Client: The target is a DUF982 domain-containing protein.

Target sequence: MPINQLLKGCERTPEEIELLNKAFDNALHLLGVLDRDDPLCRMVARDVIDICAAGTNDPRKIAKIAVERMGLR

Starting binder: SLEDRVVVRAAREVLRRVQRDGKVPSREEVRDIIREVYRELGVEGVSEELINRIADHIMEEVYGLLKAEGLTNAAEIRRFRNQ

Modelled complex:
């Protein structure tokens, strides 16, 4: 899972990991990415983690912001 | 939007080349990738300014990811997608 790989054992609660994975899955669906081997997955996962760290706690909102960052702001 | 679709498709190809070659394509190579994506979508007459904006955006995202991953050499980069 790209989320787990990018965290590299950082201290996160199971609830935060669940939130991040939900946001990641939502972002992939919004982008139409069907393949977990797609090279975009790691970029999306990084954006999701950064947006969550910035204080957004809603997985759907995080996913929307991540998708917007993948485009031209 | 069309531009967002172009960014996503071009970024995918840029990342594929990073994994293949162990380095980030040059700005000119990224611009050529963007032109090819527009051609595949049937879009003509795209300004050089827009192509440059997309290229700079993609390069910022790609270098940001590599920095976050701690990838500093070609061997690590080539193995990136298999992690």
């Amino acid at each position: 899972m790209p989320i787990n790989q990018l965290l590299k054992g950082c201290e996160r609660t199971p609830e935060e990991i669940e939130l991040l994975n939900k946001a990641f899955d939502n972002a992939l669906h919004l982008l139409g990415v069907l393949d977990r081997d797609d090279p975009l997955c790691r970029m999306v996962a990084r954006d999701v983690i950064d947006i969550c760290a910035a204080g957004t706690n809603d997985p759907r909102k995080i996913a929307k912001i991540a998708v917007e960052r993948m485009g031209l702001r | 939007s069309l531009e967002d679709r172009v960014v996503v498709r071009a970024a995918r190809e840029v990342l594929r080349r990073v994994q293949r070659d162990g380095k980030v394509p040059s700005r000119e190579e990224v611009r050529d990738i963007i032109r090819e994506v527009y051609r595949e979508l049937g879009v003509e007459g795209v300004s050089e300014e827009l192509i440059n904006r997309i290229a700079d955006h993609i390069m910022e995202e790609v270098y940001g990811l590599l920095k976050a991953e701690g990838l500093t050499n070609a061997a690590e980069i080539r193995r990136f997608r298999n992690q």

Consultant: All structures and outcomes here are computed predictions, untested by experiment.

Client: In the first round, does F80Q reduce the binder's affinity?

Consultant: No, predicted affinity stays about the same. F80, in binder helix 4, rests against target R42, while glutamine finds no lasting partner. That contact seems dispensable here, and the start remains the running best.

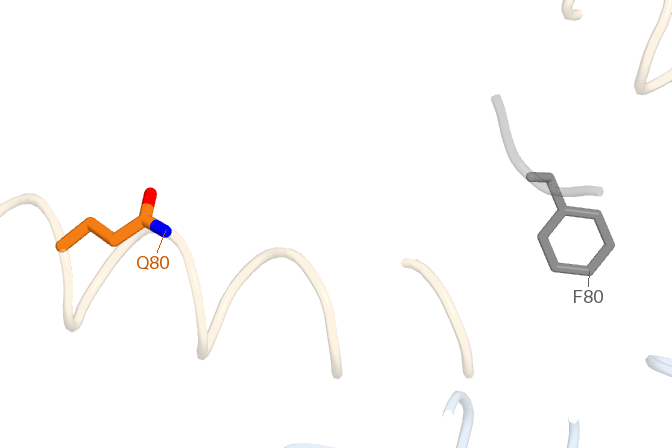
F80Q, with the old binder overlaid on the new pose: old side chain gray, new orange, and no target residue (blue in other close-ups) near enough to draw. Each close-up shows one of several predicted models, with close polar atoms joined by dashes; the text goes by what most predictions agree on, which may be fewer bonds.

Client: How does H57D affect binding?

Consultant: Predicted binding suffers greatly. H57, in helix 3, hydrogen-bonds to the backbone of target R69 and G71 and lies against G71 and L72. With aspartate, the binder cannot be placed reliably. A short, negative side chain probably suits those backbone carbonyls poorly.

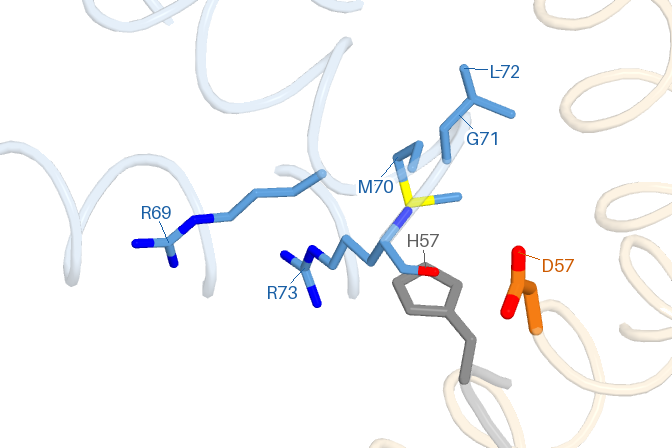
H57D beside target R69, M70, G71, L72 and R73.

Client: Does I54Q+Q83E outperform the running best?

Consultant: No, it is predicted to underperform. I54 in helix 3 meets target L72, and the binder's terminal Q83 grazes target R42. The variant has no dependable pose. Losing a hydrophobic contact may be responsible, but neither mutation is tested alone.

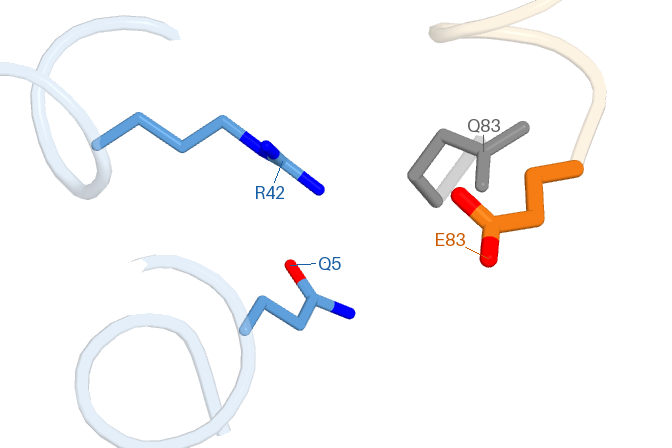
Q83E near target Q5 and R42, with the variant overlaid on the earlier pose.

Client: Does A11W weaken binding?

Consultant: Yes, predicted affinity drops sharply. A11, in helix 1, only brushes target L40, and tryptophan leaves the binding mode uncertain. Its large ring probably cannot fit where a methyl group does.

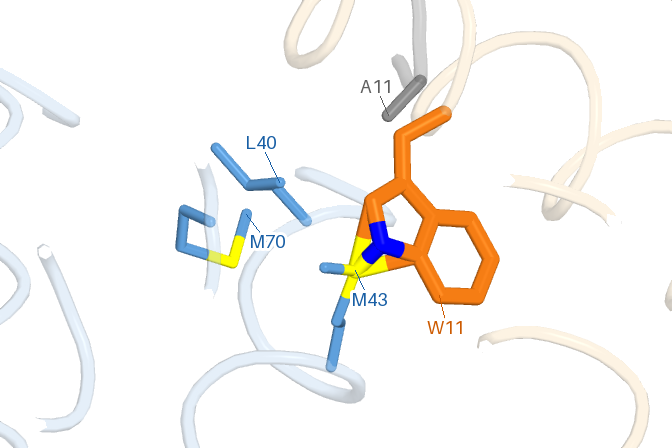
A11W with target L40, M43 and M70.

Client: What is the effect of D4L?

Consultant: Predicted binding improves greatly. D4, in helix 1, touches target G71 and hydrogen-bonds to the L72 backbone. Leucine instead settles against target L31 and M70, a hydrophobic patch that plausibly prefers it to a charge. Binder V8 gains target L40 and binder H57 gains M70, while binder V7 leaves L72. This becomes the running best.

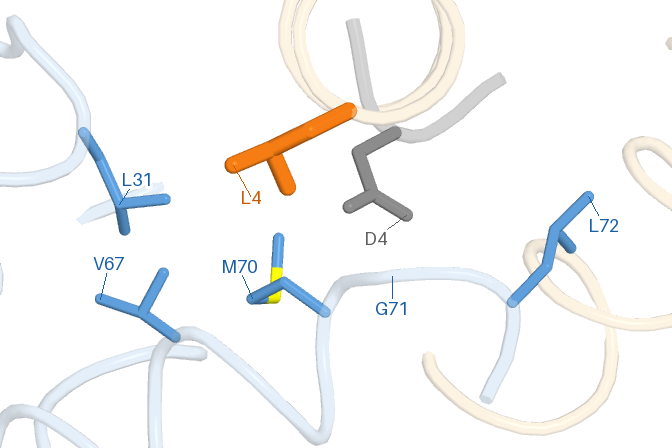
D4L among target L31, V67, M70, G71 and L72.

Client: Does adding A68Q beat that design?

Consultant: No, modelled binding is weaker. Both side chains lean on target R46 from helix 3, and binder Q83 gains a backbone hydrogen bond to target Q5. The contacts don't explain the decline.

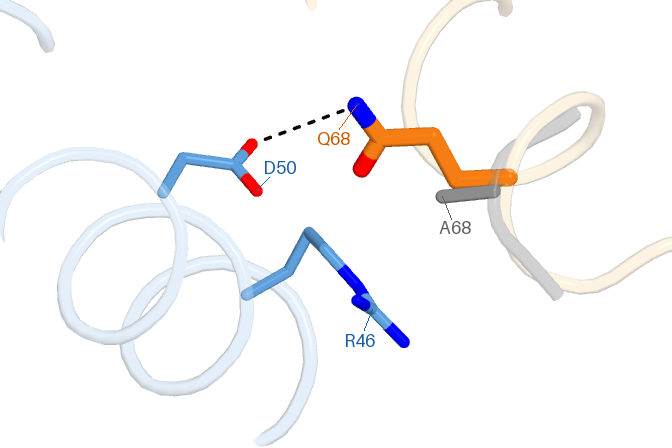
A68Q beside target R46 and D50.

Client: Does E61F lower affinity?

Consultant: Yes, it is predicted to. E61, in helix 3, touches target M43 but sits near the similarly negative D47. Phenylalanine removes that repulsion and contacts target M43, R69 and M70, so the cost may lie in accommodating a rigid ring.

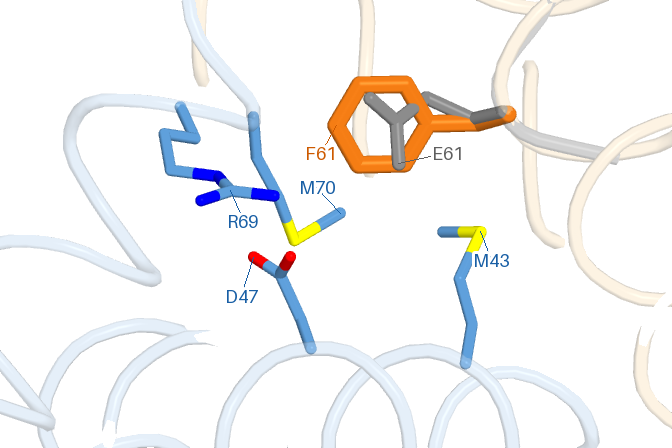
E61F with target M43, D47, R69 and M70.

Client: How would you characterise Q19V?

Consultant: Unfavourable: predicted binding suffers. Q19, in helix 1, skims target P39, and valine keeps no regular contact. So small a change offers little explanation.

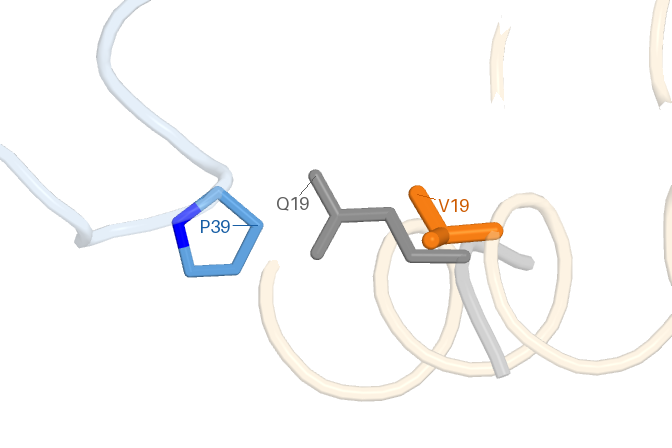
Q19V near target P39.

Client: Does Q83S do better than the running best?

Consultant: No, they are expected to bind alike. Neither residue holds on to the target from the binder's tail. Binder V7 picks up target M70, but the mutation is not kept.

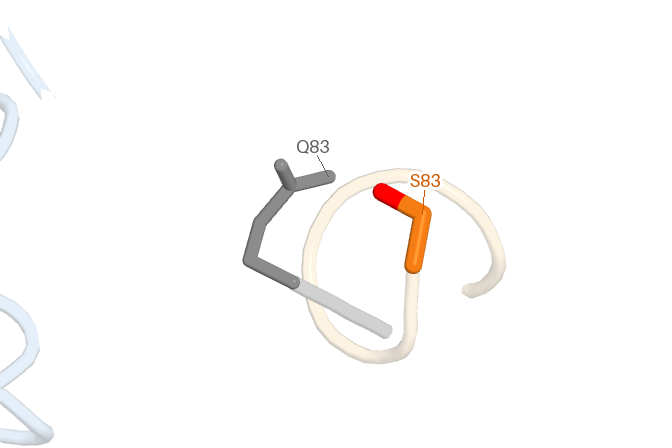
Q83S, with the old binder overlaid on the new pose and no target residue close enough to show.

Client: Does E61M cost any affinity?

Consultant: No, it raises predicted affinity. Methionine keeps target M43, adds M70 and removes the negative charge beside D47. Phenylalanine does those things too, so flexibility may be the difference. Binder R81 also gains a backbone hydrogen bond to target R42, and binder N82 bonds to the backbone of target D38. E61M joins D4L in the running best.

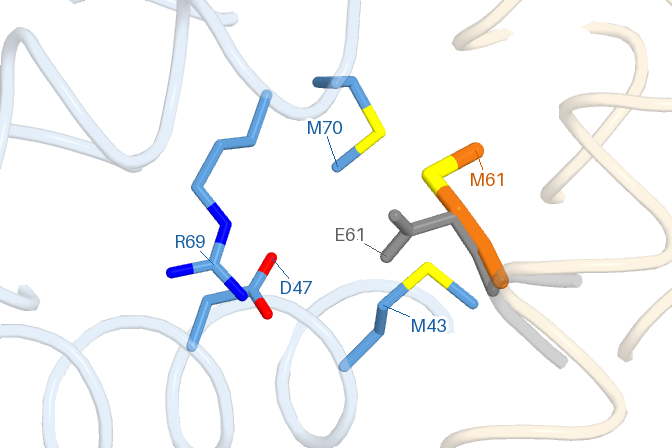
E61M with target M43, D47, R69 and M70.

Client: What does E69A+F80I do to binding?

Consultant: It weakens it in the prediction. E69, in helix 3, forms salt bridges with target R42 and R46, and binder F80 lies against R42. Neither replacement holds a contact, and the new bonds from binder R81 and N82 vanish. The lost charge pairing is a plausible cause, though this round cannot separate the mutations.

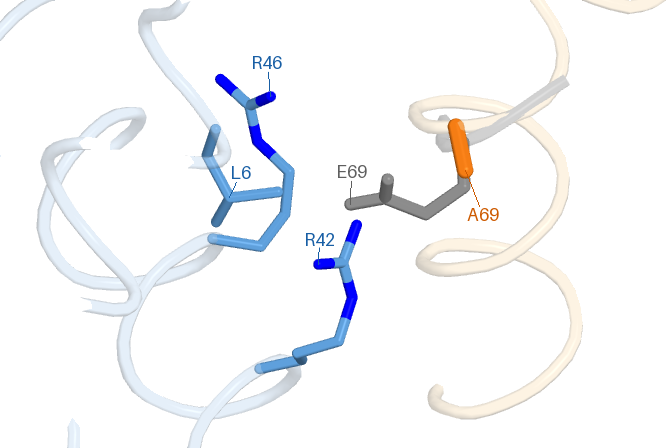
E69A with target L6, R42 and R46.

Client: Does V7L outperform the running best?

Consultant: No, its computed binding is poorer. Valine, in helix 1, touches target M70, whereas leucine reaches G71 and L72. Binder H57 also loses M70, and binder R81 its bond to target R42. The longer side chain may disturb the packing around M70.

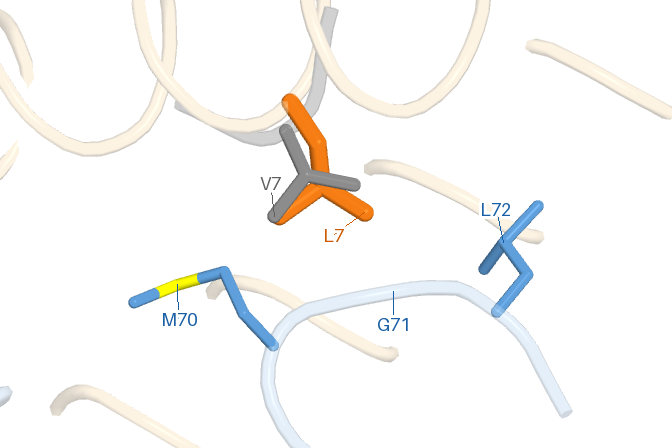
V7L beside target M70, G71 and L72.

Client: Does M61R+R81F reduce affinity?

Consultant: No, predicted affinity rises. Arginine at 61 retains target M43 and forms a salt bridge with D47. In helix 4, F81 trades a backbone bond to target R42 for packing against P39. Binder R16 gains target P39, and binder F80 gains target L6 and a backbone bond to R42. In exchange, binder V8 leaves target L40, E69 loses its bridge to target R42, and N82 its bond to target D38. Charge pairing and nonpolar packing could both help, but neither is isolated. Both mutations carry forward.

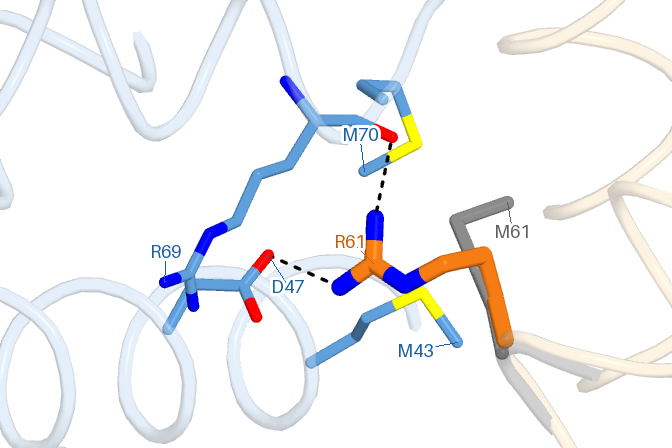
M61R with target M43, D47, R69 and M70.

Client: How does binding respond to H57E?

Consultant: Unfavourably, by prediction. Histidine now hydrogen-bonds to the backbone of target R69, M70 and G71; glutamate keeps only the contact with L72. Binder V7 shifts from target M70 to L72, which binder E3 also touches. As with aspartate, an acid cannot donate hydrogen bonds to carbonyls when charged, which probably matters.

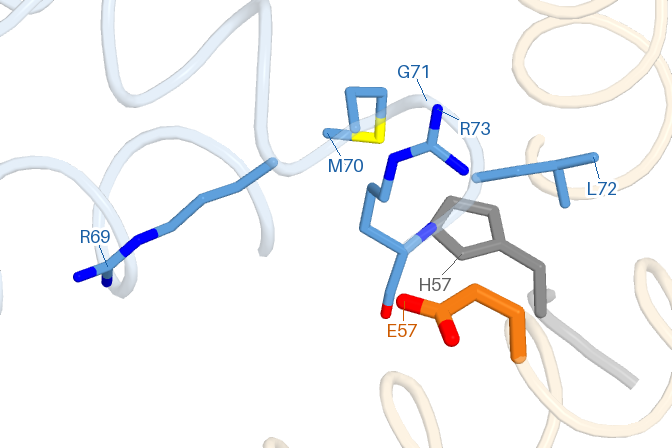
H57E beside target R69, M70, G71, L72 and R73.

Client: Is R16I better than the running best?

Consultant: No, they perform alike in the model. Arginine, in helix 1, rests on target P39, while isoleucine hardly reaches it. That contact appears to add little, and R16 stays.

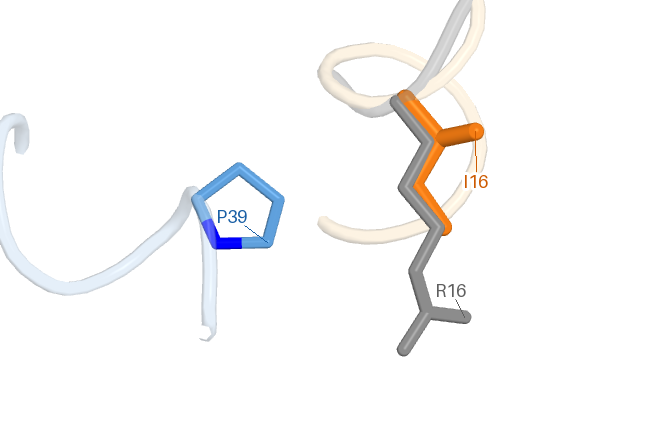
R16I near target P39.

Client: Does Q83D weaken binding?

Consultant: No, predicted binding is about level. Either residue only grazes target Q5 and R42, so the added charge finds no firm partner. Binder E3 gains target L72, but the running best stands.

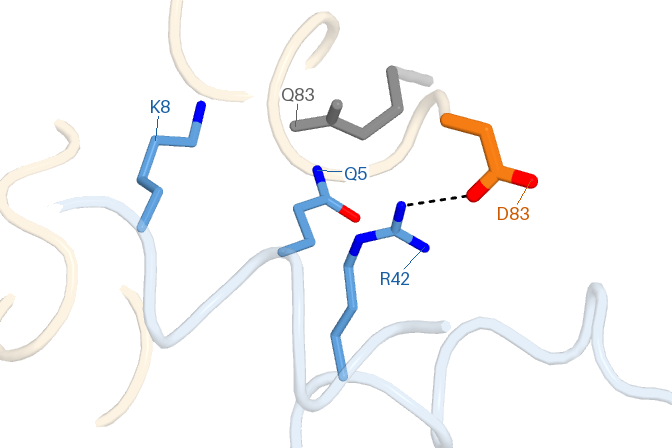
Q83D near target Q5, K8 and R42.

Client: What is the effect of I54M?

Consultant: Neutral for predicted binding. Both residues sit against target L72, suggesting that either hydrophobic side chain serves. I54 is retained.

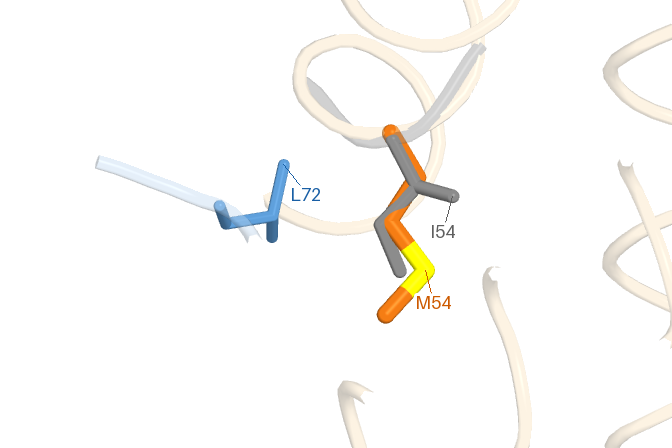
I54M beside target L72.

Client: Does Q83N outperform the running best?

Consultant: No, expected binding is similar. Asparagine turns glancing contacts with target Q5 and R42 into backbone hydrogen bonds, while binder R16 loses target P39. The extra bonds bring no evident net benefit, so Q83 stays.

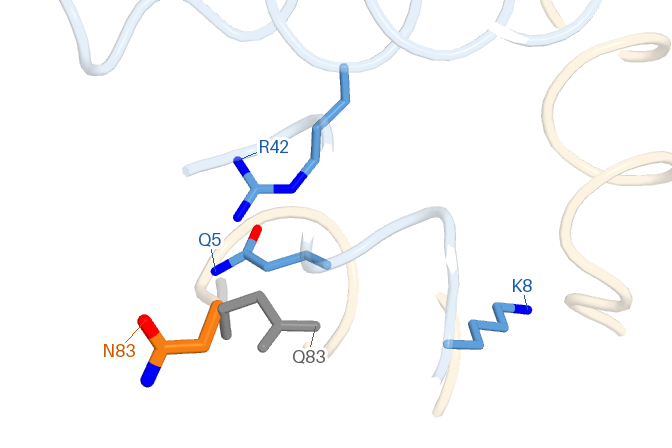
Q83N near target Q5, K8 and R42.

Client: Which design is best overall?

Consultant: D4L+E61R+R81F, which has a confidently modelled interface and is predicted to bind far better than the start.

Its sequence: SLELRVVVRAAREVLRRVQRDGKVPSREEVRDIIREVYRELGVEGVSEELINRIADHIMERVYGLLKAEGLTNAAEIRRFFNQ

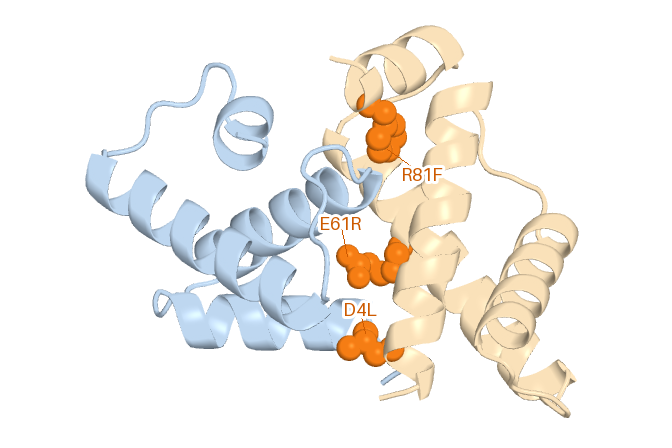
The final complex, with the target pale blue, the binder pale orange and side chains that differ from the start as orange spheres.

Client: What does this target want from a binder?

Consultant: The predictions favour leucine at binder position 4 against target L31 and M70, histidine at 57 along the target's R69 to G71 backbone, and a hydrophobic residue at 54 against target L72. At 61 they favour a long, flexible side chain over target M43: methionine, or arginine paired with target D47, tried only alongside F81 on target P39. The best design also keeps binder R12 paired with target D38, binder E69 with target R46, and binder L15 against target P39, L40 and M43.

On the binder, they disfavour acids at 57, phenylalanine at 61, valine at 19, the larger residues tried at 7, 11 and 68, and the pairs I54Q+Q83E and E69A+F80I. The single mutations tried at 16, 80 and 83 make little predicted difference.